Designing a minibinder against a Lokiarchaeota thioredoxin domain-containing protein

The target was a thioredoxin domain-containing protein from Candidatus Lokiarchaeota.

Target sequence: MFDKEKLKLSDIKSKTTPSKDYIASNELYKGNFRKYHPNLEKTNKIKDFLDKNAEKITIVAFGASWCKDCVKNLPELAKIDDTVKDERFKVEVLSNIKVKAPYAREKGKPIWISPPSPPEAIDLKFDMFHIPAMYIFNKTGDCLGKIDENPEYKDTLEEEILYYLEK

Starting binder sequence: QRKPTLEEVREIFDRAMSELPEDQAEFLRELGAKDLRKAFRLLHEAGIISEEDLQIALQYIEENLQ

Here is the predicted structure of the unmutated complex.
């Protein structure tokens, strides 16, 4: 069970890649990045939140191009980043997630193997049983929440991000 | 000098598909229908097939398919 109060941005030790650079490096993402049009009312509300609260938001997303949900959600997240277009709001990516062979998997533990997966993927503070896993941090490095695969409370990623910002 | 066979490559792919959840396997089968090389490369990136199996598959594709 994910406990956001135990996770800090400083718990991410691996080198991250800016979302647009990550998306540009893999052809599988380009179609979804091009097609996605974030709801501009919602992205404007993100900017208003940053202004009103003198805030900075960092989203760290874990994923891989072999993952169906990642091929959808990571380009969308990168497009939101590109649309907000504000240095106080950034999306970073950690990739190269690999799975264990089925016989090595243990019930109740993530199925990722590290190395070569980022060590964060097997760190239980992240509670990373699925990908994409998208963690939202404020300016002091406190975790505001995790988007586990897909939006849970809203219909879109930008709305789900706002949900966590406005709690 | 040993050349990969179709049966060998099918076995690599089918075994890899059996190690994935059904929706993930379907995604990769659909991708493989359009770009078989990419499907095998993704299976290797996922850690599901070895570098050796990847090279067997890529060699077969080069020699027998477009």
């Amino acid at each position: 069970m994910f406990d956001k109060e135990k996770l800090k941005l400083s718990d991410i030790k691996s080198k991250t890649t800016p979302s647009k650079d990550y998306i540009a490096s893999n052809e599988l993402y380009k179609g979804n990045f091009r097609k996605y049009h974030p709801n501009l009312e919602k992205t404007n509300k993100i900017k208003d939140f940053l202004d009103k609260n003198a805030e900075k938001i960092t989203i760290v997303a874990f994923g891989a191009s072999w993952c169906k949900d990642c091929v959808k959600n990571l380009p969308e997240l990168a497009k939101i980043d590109d649309t907000v277009k504000d240095e106080r709001f950034k999306v970073e990516v950690l990739s190269n997630i690999k799975v264990k062979a089925p016989y090595a998997r243990e019930k109740g533990k993530p199925i990722w193997i590290s190395p070569p997966s980022p060590p964060e993927a097997i760190d239980l503070k992240f509670d990373m049983f699925h990908i994409p896993a998208m963690y939202i941090f404020n300016k002091t490095g406190d975790c505001l929440g995790k988007i586990d695969e897909n939006p849970e409370y809203k219909d879109t990623l930008e709305e789900e991000i706002l949900y966590y910002l406005e709690k | 000098q040993r050349k990969p066979t179709l049966e060998e490559v099918r076995e690599i792919f089918d075994r890899a598909m059996s190690e994935l959840p059904e929706d993930q396997a379907e995604f990769l089968r659909e991708l493989g229908a359009k770009d078989l090389r990419k499907a095998f490369r993704l299976l290797h990136e996922a850690g599901i097939i070895s570098e050796e199996d990847l090279q067997i598959a890529l060699q077969y594709i080069e020699e027998n398919l477009q």

All structures and binding outcomes here were predicted by computation, and none was checked by experiment.

Mutant 1, Phe27Met + Leu31Tyr + Glu45Leu, was predicted to destabilize the complex relative to the starting design, which remained the current lead. The first two swaps lay in binder helix 2 and the third in helix 3. Neither design could be placed reliably on the target, so contacts could not explain the difference.

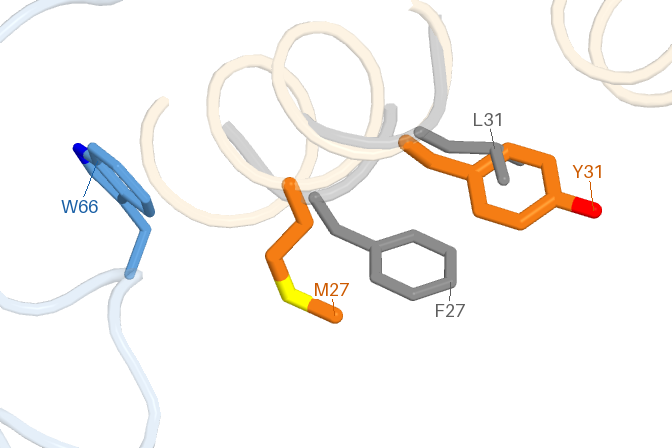
Phe27Met + Leu31Tyr near target Trp66, with the old binder overlaid on the new pose, old side chains in gray, new ones in orange and the target residue in blue. Here and below, any dashes link polar atoms that lie close in one sampled model; the description keeps to bonds found in a majority of the models.

With mutant 2, Asp23Gln + Ile48Val, computed binding went up sharply, and this became the current lead. The binder now had a defined pose. Its Gln23, in helix 2, brushed target Lys68, Asp69 and Glu149, while its Val48, in a loop, grazed target Val99. Removing a negative charge beside acidic target residues may have relieved repulsion, although neither swap was tested alone.

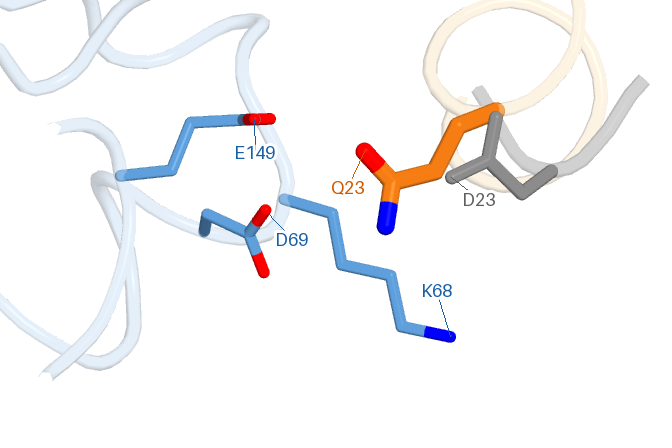
Asp23Gln beside target Lys68, Asp69 and Glu149.

Mutant 3, Glu19Trp + Phe27Trp + Ala46Lys, was predicted to destabilize the complex severely. In the current lead, Glu19 in helix 1 rested against target Pro102, and Phe27 against target Trp66, Cys67, Lys68 and Val71. Binder Ala46, in helix 3, touched target Trp66 and shared a backbone-to-backbone hydrogen bond with target Val99. The mutant had no dependable pose, perhaps because the larger side chains crowded these sites.

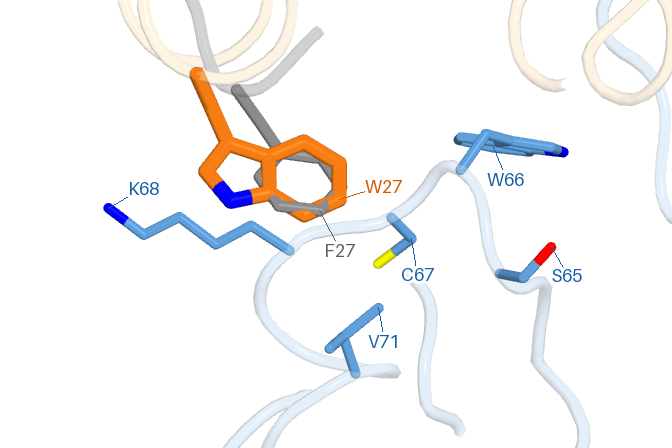
Phe27Trp with target Ser65, Trp66, Cys67, Lys68 and Val71.

Computed binding went down steeply for mutant 4, Gln23Ile + Phe27Tyr + Glu45Thr. Binder Ile23 only skimmed target Lys68, and Tyr27 kept target Trp66 and Lys68 but lost Cys67 and Val71. Binder Thr45 retained the backbone hydrogen bond to target Lys98 and leaned on Trp66, but lacked the glutamate's bond to target Ser65. Binder Leu28 also lost its packing against Trp66, so the damage could have had several sources.

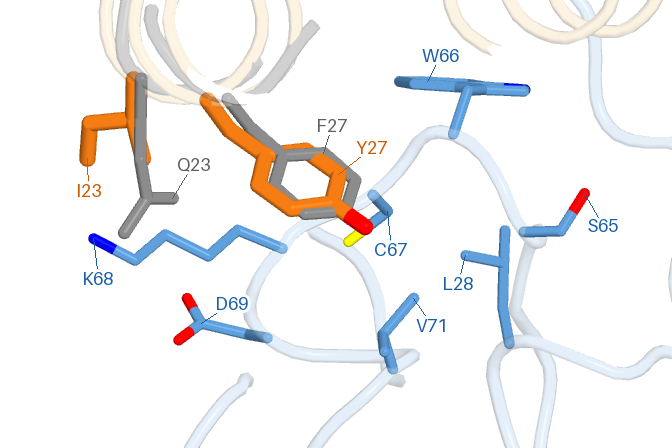
Phe27Tyr + Gln23Ile among target residues including Trp66, Cys67, Lys68, Asp69 and Val71.

Mutant 5 carried Gln23Asp + Gln24Leu, and computed binding fell far below that of the current lead. Binder Gln24, in helix 2, had lain against target Trp66 and Cys67 and hydrogen-bonded to the Lys68 backbone. A leucine side chain cannot make that bond, and Asp23 restored a negative charge near target Asp69 and Glu149. Either could explain why no clear binding mode emerged.

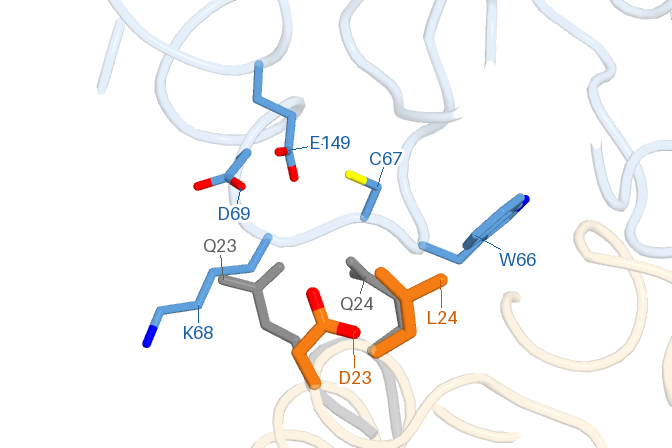
Gln24Leu + Gln23Asp with target Trp66, Cys67, Lys68, Asp69 and Glu149.

Mutant 6, Glu19Asp + Gln24Asn, was predicted to destabilize the complex greatly. Each side chain became one carbon shorter yet kept its partners. Binder Asp19 still met target Pro102, with a backbone hydrogen bond to Arg105, and binder Asn24 still met target Trp66 and Cys67 and bonded to the Lys68 backbone. The contacts did not account for the loss.

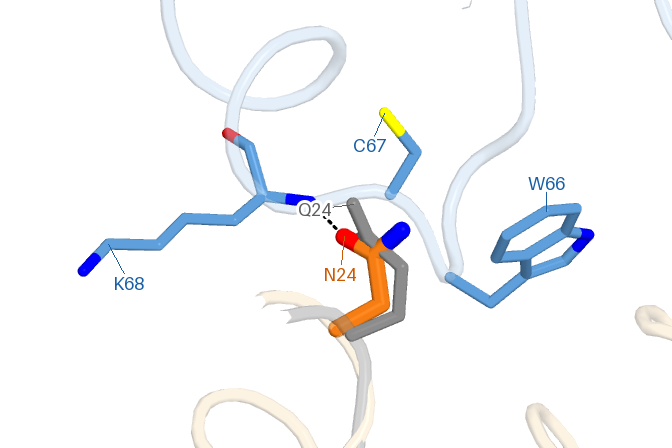
Gln24Asn next to target Trp66, Cys67 and Lys68.

In mutant 7, Glu45Leu + Ala46Ile, computed binding dropped sharply, and the binder's position became uncertain. Leucine removed the polar group that had bonded to target Ser65. Isoleucine put a branched side chain where alanine had sat against target Trp66, and it may have held the binder's backbone away from target Lys98 and Val99.

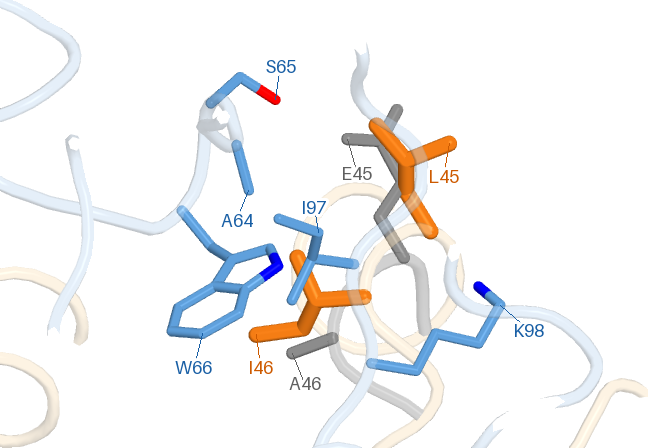
Ala46Ile + Glu45Leu overlaid on the earlier pose, with target Ser65, Trp66, Ile97 and Lys98.

For mutant 8, Gln23His + Ala46Met, the prediction was a strongly destabilized complex without a trustworthy pose. Histidine replaced the glutamine near target Lys68, Asp69 and Glu149, while methionine lengthened the side chain beside target Trp66. The result fitted a shortage of room at binder position 46, though the histidine could also have contributed.

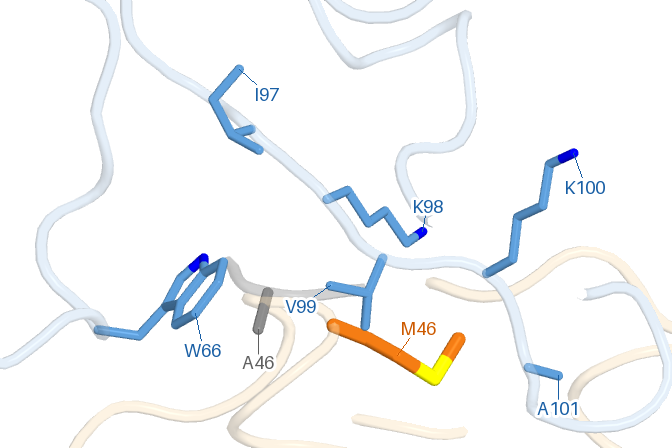
Ala46Met with target Trp66 and the stretch from Ile97 to Ala101.

Mutant 9, Glu19Gln + Pro21Asn + Glu45Ile, sent computed binding a long way down and could not be positioned with confidence. Binder Pro21, in the loop before helix 2, had rested on target Ile111, and asparagine may have loosened that loop. The other swaps removed a charge near target Arg105 and the side chain that bonded to target Ser65.

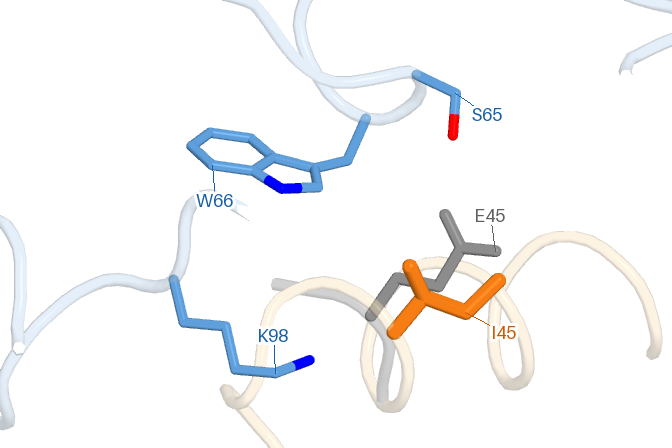
Glu45Ile superimposed on the earlier pose, beside target Ser65, Trp66 and Lys98.

Glu19Gln + Leu28Glu, mutant 10, was predicted to destabilize the complex heavily. The binder's Leu28, in helix 2, had been part of the nonpolar surface around target Trp66. Burying a carboxylate against that ring would probably be costly, which might explain the lack of a settled pose, but the effect of Gln19 could not be separated.

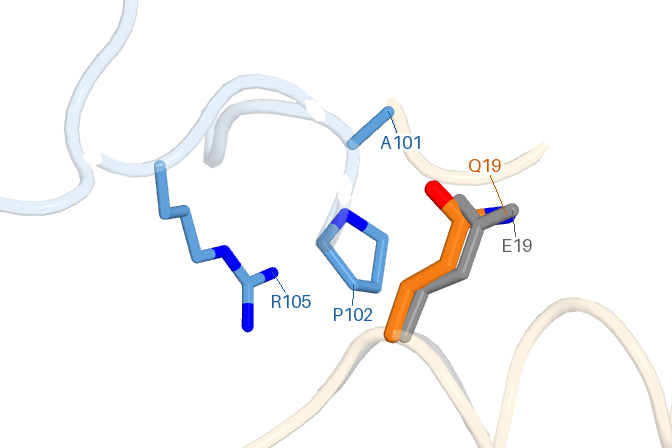
Glu19Gln overlaid on the earlier pose, near target Ala101, Pro102 and Arg105.

Mutant 11 combined Pro21Met + Leu42Ile + Val48Thr, and computed binding went down by a wide margin. Binder Leu42, in helix 3, had nestled against target Leu28, Ser65 and Trp66, and isoleucine, which branches closer to the backbone, may have fitted less well. The loop swaps also removed the proline on target Ile111 and put a hydroxyl near target Val99. No reliable arrangement remained to distinguish these causes.

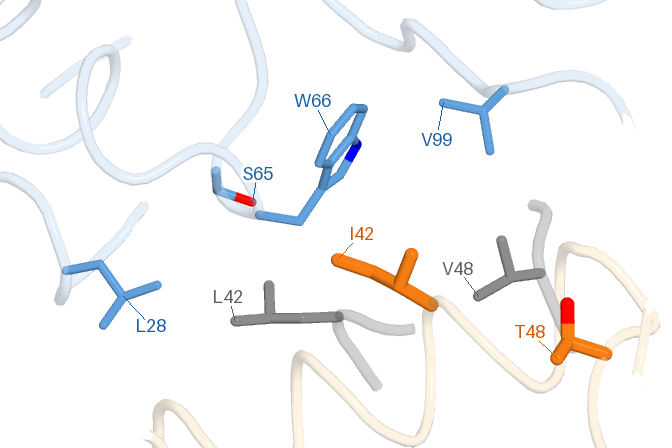
Leu42Ile + Val48Thr placed on the earlier pose, with target Leu28, Ser65, Trp66 and Val99.

Mutant 12, Leu20Pro + Gln23Asp + Ile61Leu, was predicted to destabilize the complex greatly, leaving its geometry unresolved. Binder Leu20, in a loop, had lightly touched target Trp66 and Val99, whereas Ile61 in helix 4 had no lasting contact. A loop constrained by proline and the return of Asp23 beside the target's acidic residues were therefore the likelier causes.

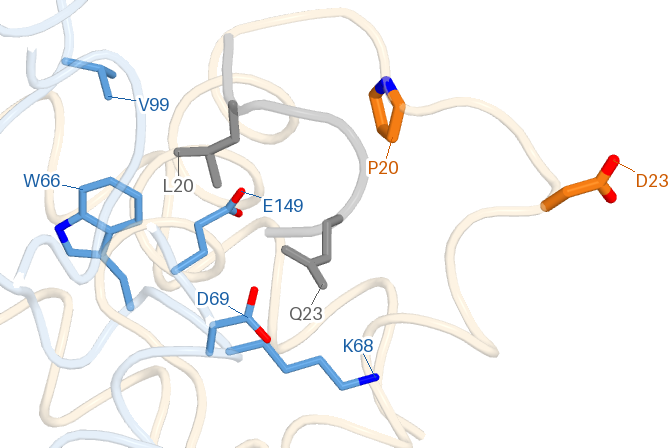
Leu20Pro + Gln23Asp overlaid on the earlier pose, with target Trp66, Lys68, Asp69, Val99 and Glu149.

With Gln23Met + Phe27Tyr, mutant 13, computed binding went down. Binder Met23 made no persistent contact, and Tyr27 again held target Trp66 and Lys68 while losing Cys67 and Val71. The same pattern in both tyrosine mutants suggested that the added hydroxyl kept the ring from seating as phenylalanine did, although position 23 changed both times too.

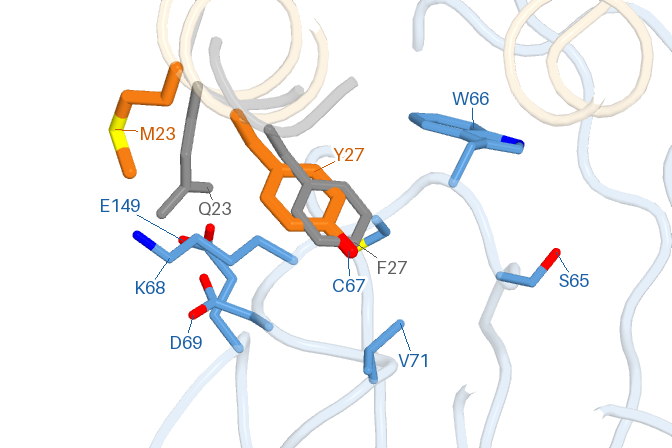
Phe27Tyr + Gln23Met among target residues including Trp66, Cys67, Lys68, Asp69, Val71 and Glu149.

Mutant 14, Gln24Arg + Phe27Leu, was predicted to destabilize the complex severely and gave no convincing pose. Arginine brought a long, positive side chain to the site beside target Lys68, where repulsion was plausible. Leucine kept binder position 27 hydrophobic but lacked the flat ring that had reached across target Trp66, Cys67, Lys68 and Val71.

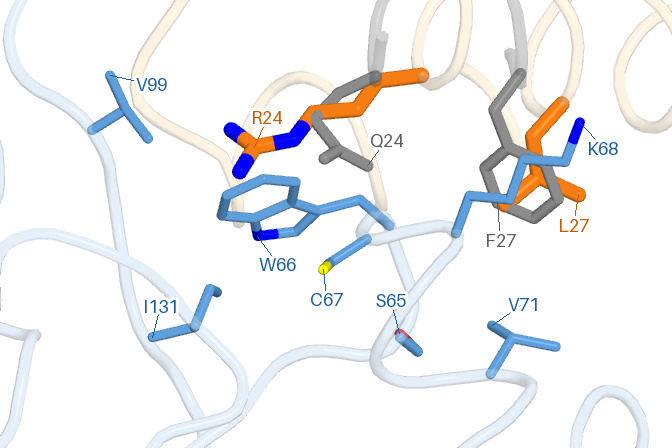
Phe27Leu + Gln24Arg with target residues including Trp66, Cys67, Lys68 and Val71.

In mutant 15, Leu31Gly + Val48Ile, computed binding fell steeply, and the binder could no longer be placed reliably. Its Leu31 had only grazed target Leu28, and its Val48 target Val99, so lost contacts explained little. Glycine may have weakened helix 2, or the restored isoleucine may have fitted poorly, as the starting design had also lacked a defined pose.

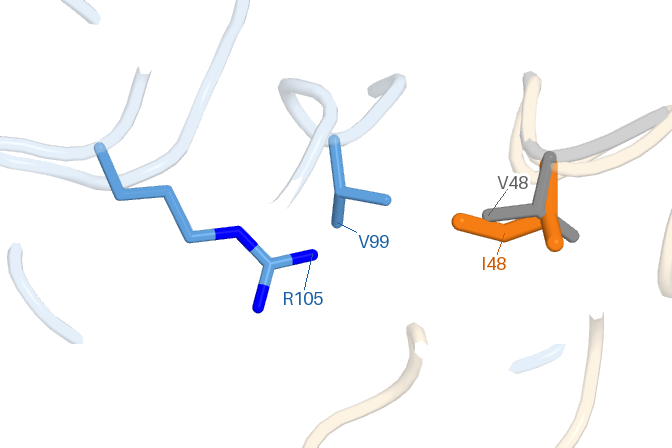
Val48Ile near target Val99 and Arg105.

Lys38Glu + Glu45Phe, mutant 16, was predicted to destabilize the complex strongly. In binder helix 3, Lys38 had lain against target Leu28, which Glu38 scarcely reached. Binder Phe45 preserved the backbone hydrogen bond to target Lys98 but lost the bond to Ser65. As with Thr45, this suggested that the backbone link could not substitute for the glutamate side chain, though the charge reversal at position 38 may have mattered as well.

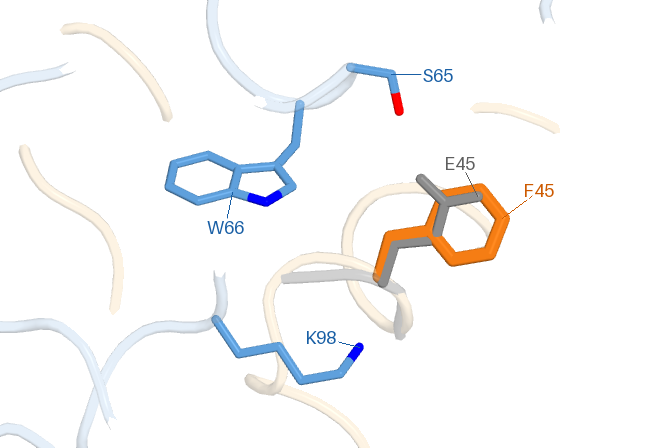
Glu45Phe beside target Ser65, Trp66 and Lys98.

Mutant 17, Arg2Pro + Glu19Asp + Gln24Asp, was predicted to stabilize the complex and replaced mutant 2 as the current lead. Binder Pro2, in a loop, made no regular target contact, like the arginine before it, and Asp19 kept target Pro102 and Arg105. Binder Asp24 gave up target Cys67 but retained Trp66 and the bond to the Lys68 backbone. Binder Gln23 gained hydrogen bonds to target Asp69 and Glu149, while Pro21 eased off target Ile111 and His44 lost a backbone bond to target Lys98. Since Asp19 had also appeared in mutant 6, the difference probably came from Asp24 or Pro2. A carboxylate may suit the Lys68 backbone and nearby positive charge better than a neutral amide does, but no mutant isolated it.

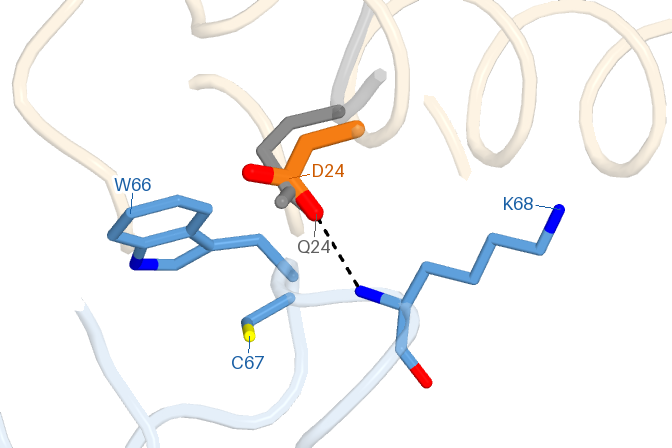
Gln24Asp next to target Trp66, Cys67 and Lys68.

For mutant 18, Leu20Arg + Pro21Phe + Ala46Thr, computed binding went down sharply from the new lead, and no firm pose was found. Binder Leu20 had sat against target Trp66 in that lead, so arginine put a charge at a nonpolar contact. Phenylalanine replaced the rigid proline that had skimmed target Trp66 and Ile111, and threonine may have crowded the backbone pairing with target Val99.

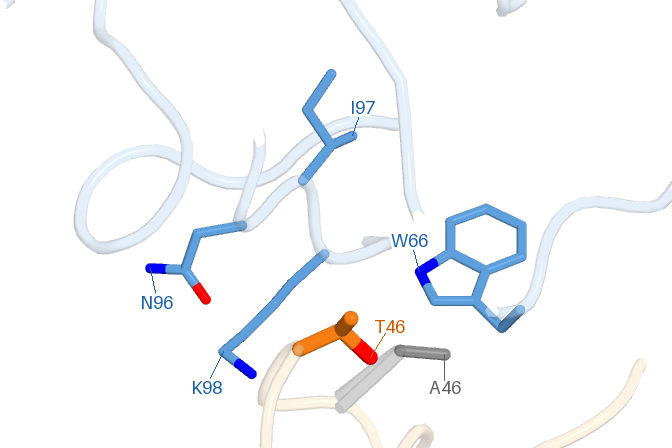
Ala46Thr overlaid on the earlier pose, with target Trp66, Asn96, Ile97 and Lys98.

The best design overall was mutant 17, which differed from the start by Arg2Pro + Glu19Asp + Asp23Gln + Gln24Asp + Ile48Val. Its interface was modelled with confidence, and its computed binding was far above that of the starting design.

Final binder sequence: QPKPTLEEVREIFDRAMSDLPEQDAEFLRELGAKDLRKAFRLLHEAGVISEEDLQIALQYIEENLQ

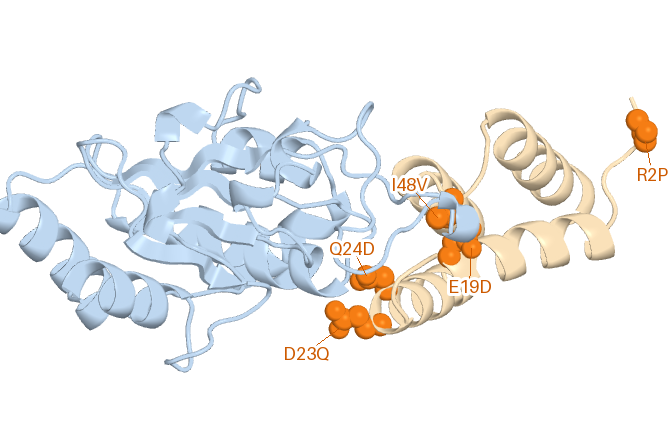
The whole final complex, with the target in pale blue, the binder in pale orange and side chains that differ from the start as orange spheres.

The predictions favored a binder that surrounded target Trp66, using Leu20, Asp24, Phe27, Leu28, Leu42 and Ala46. Within this mostly nonpolar group, Phe27 also reached target Cys67, Lys68 and Val71, and the small Ala46 paired its backbone with target Val99. Binder Leu42 and Lys38 covered target Leu28.

Around that center, the predictions favored polar side chains: a neutral glutamine at binder position 23 for target Asp69 and Glu149, an aspartate at 24 for the target's Lys68 backbone, and a glutamate at 45 for target Ser65. Either acidic residue at position 19 maintained the contacts with target Pro102 and Arg105.

The disfavored designs carried anything larger than alanine at binder position 46, replacements for Phe27 or Glu45, an acidic or hydrophobic residue at 23, leucine, asparagine or arginine at 24, charges at 20 or 28, or replacements for Pro21. Because every mutant combined swaps, these preferences were inferred from the contacts and recurring patterns, and none was established for a single residue.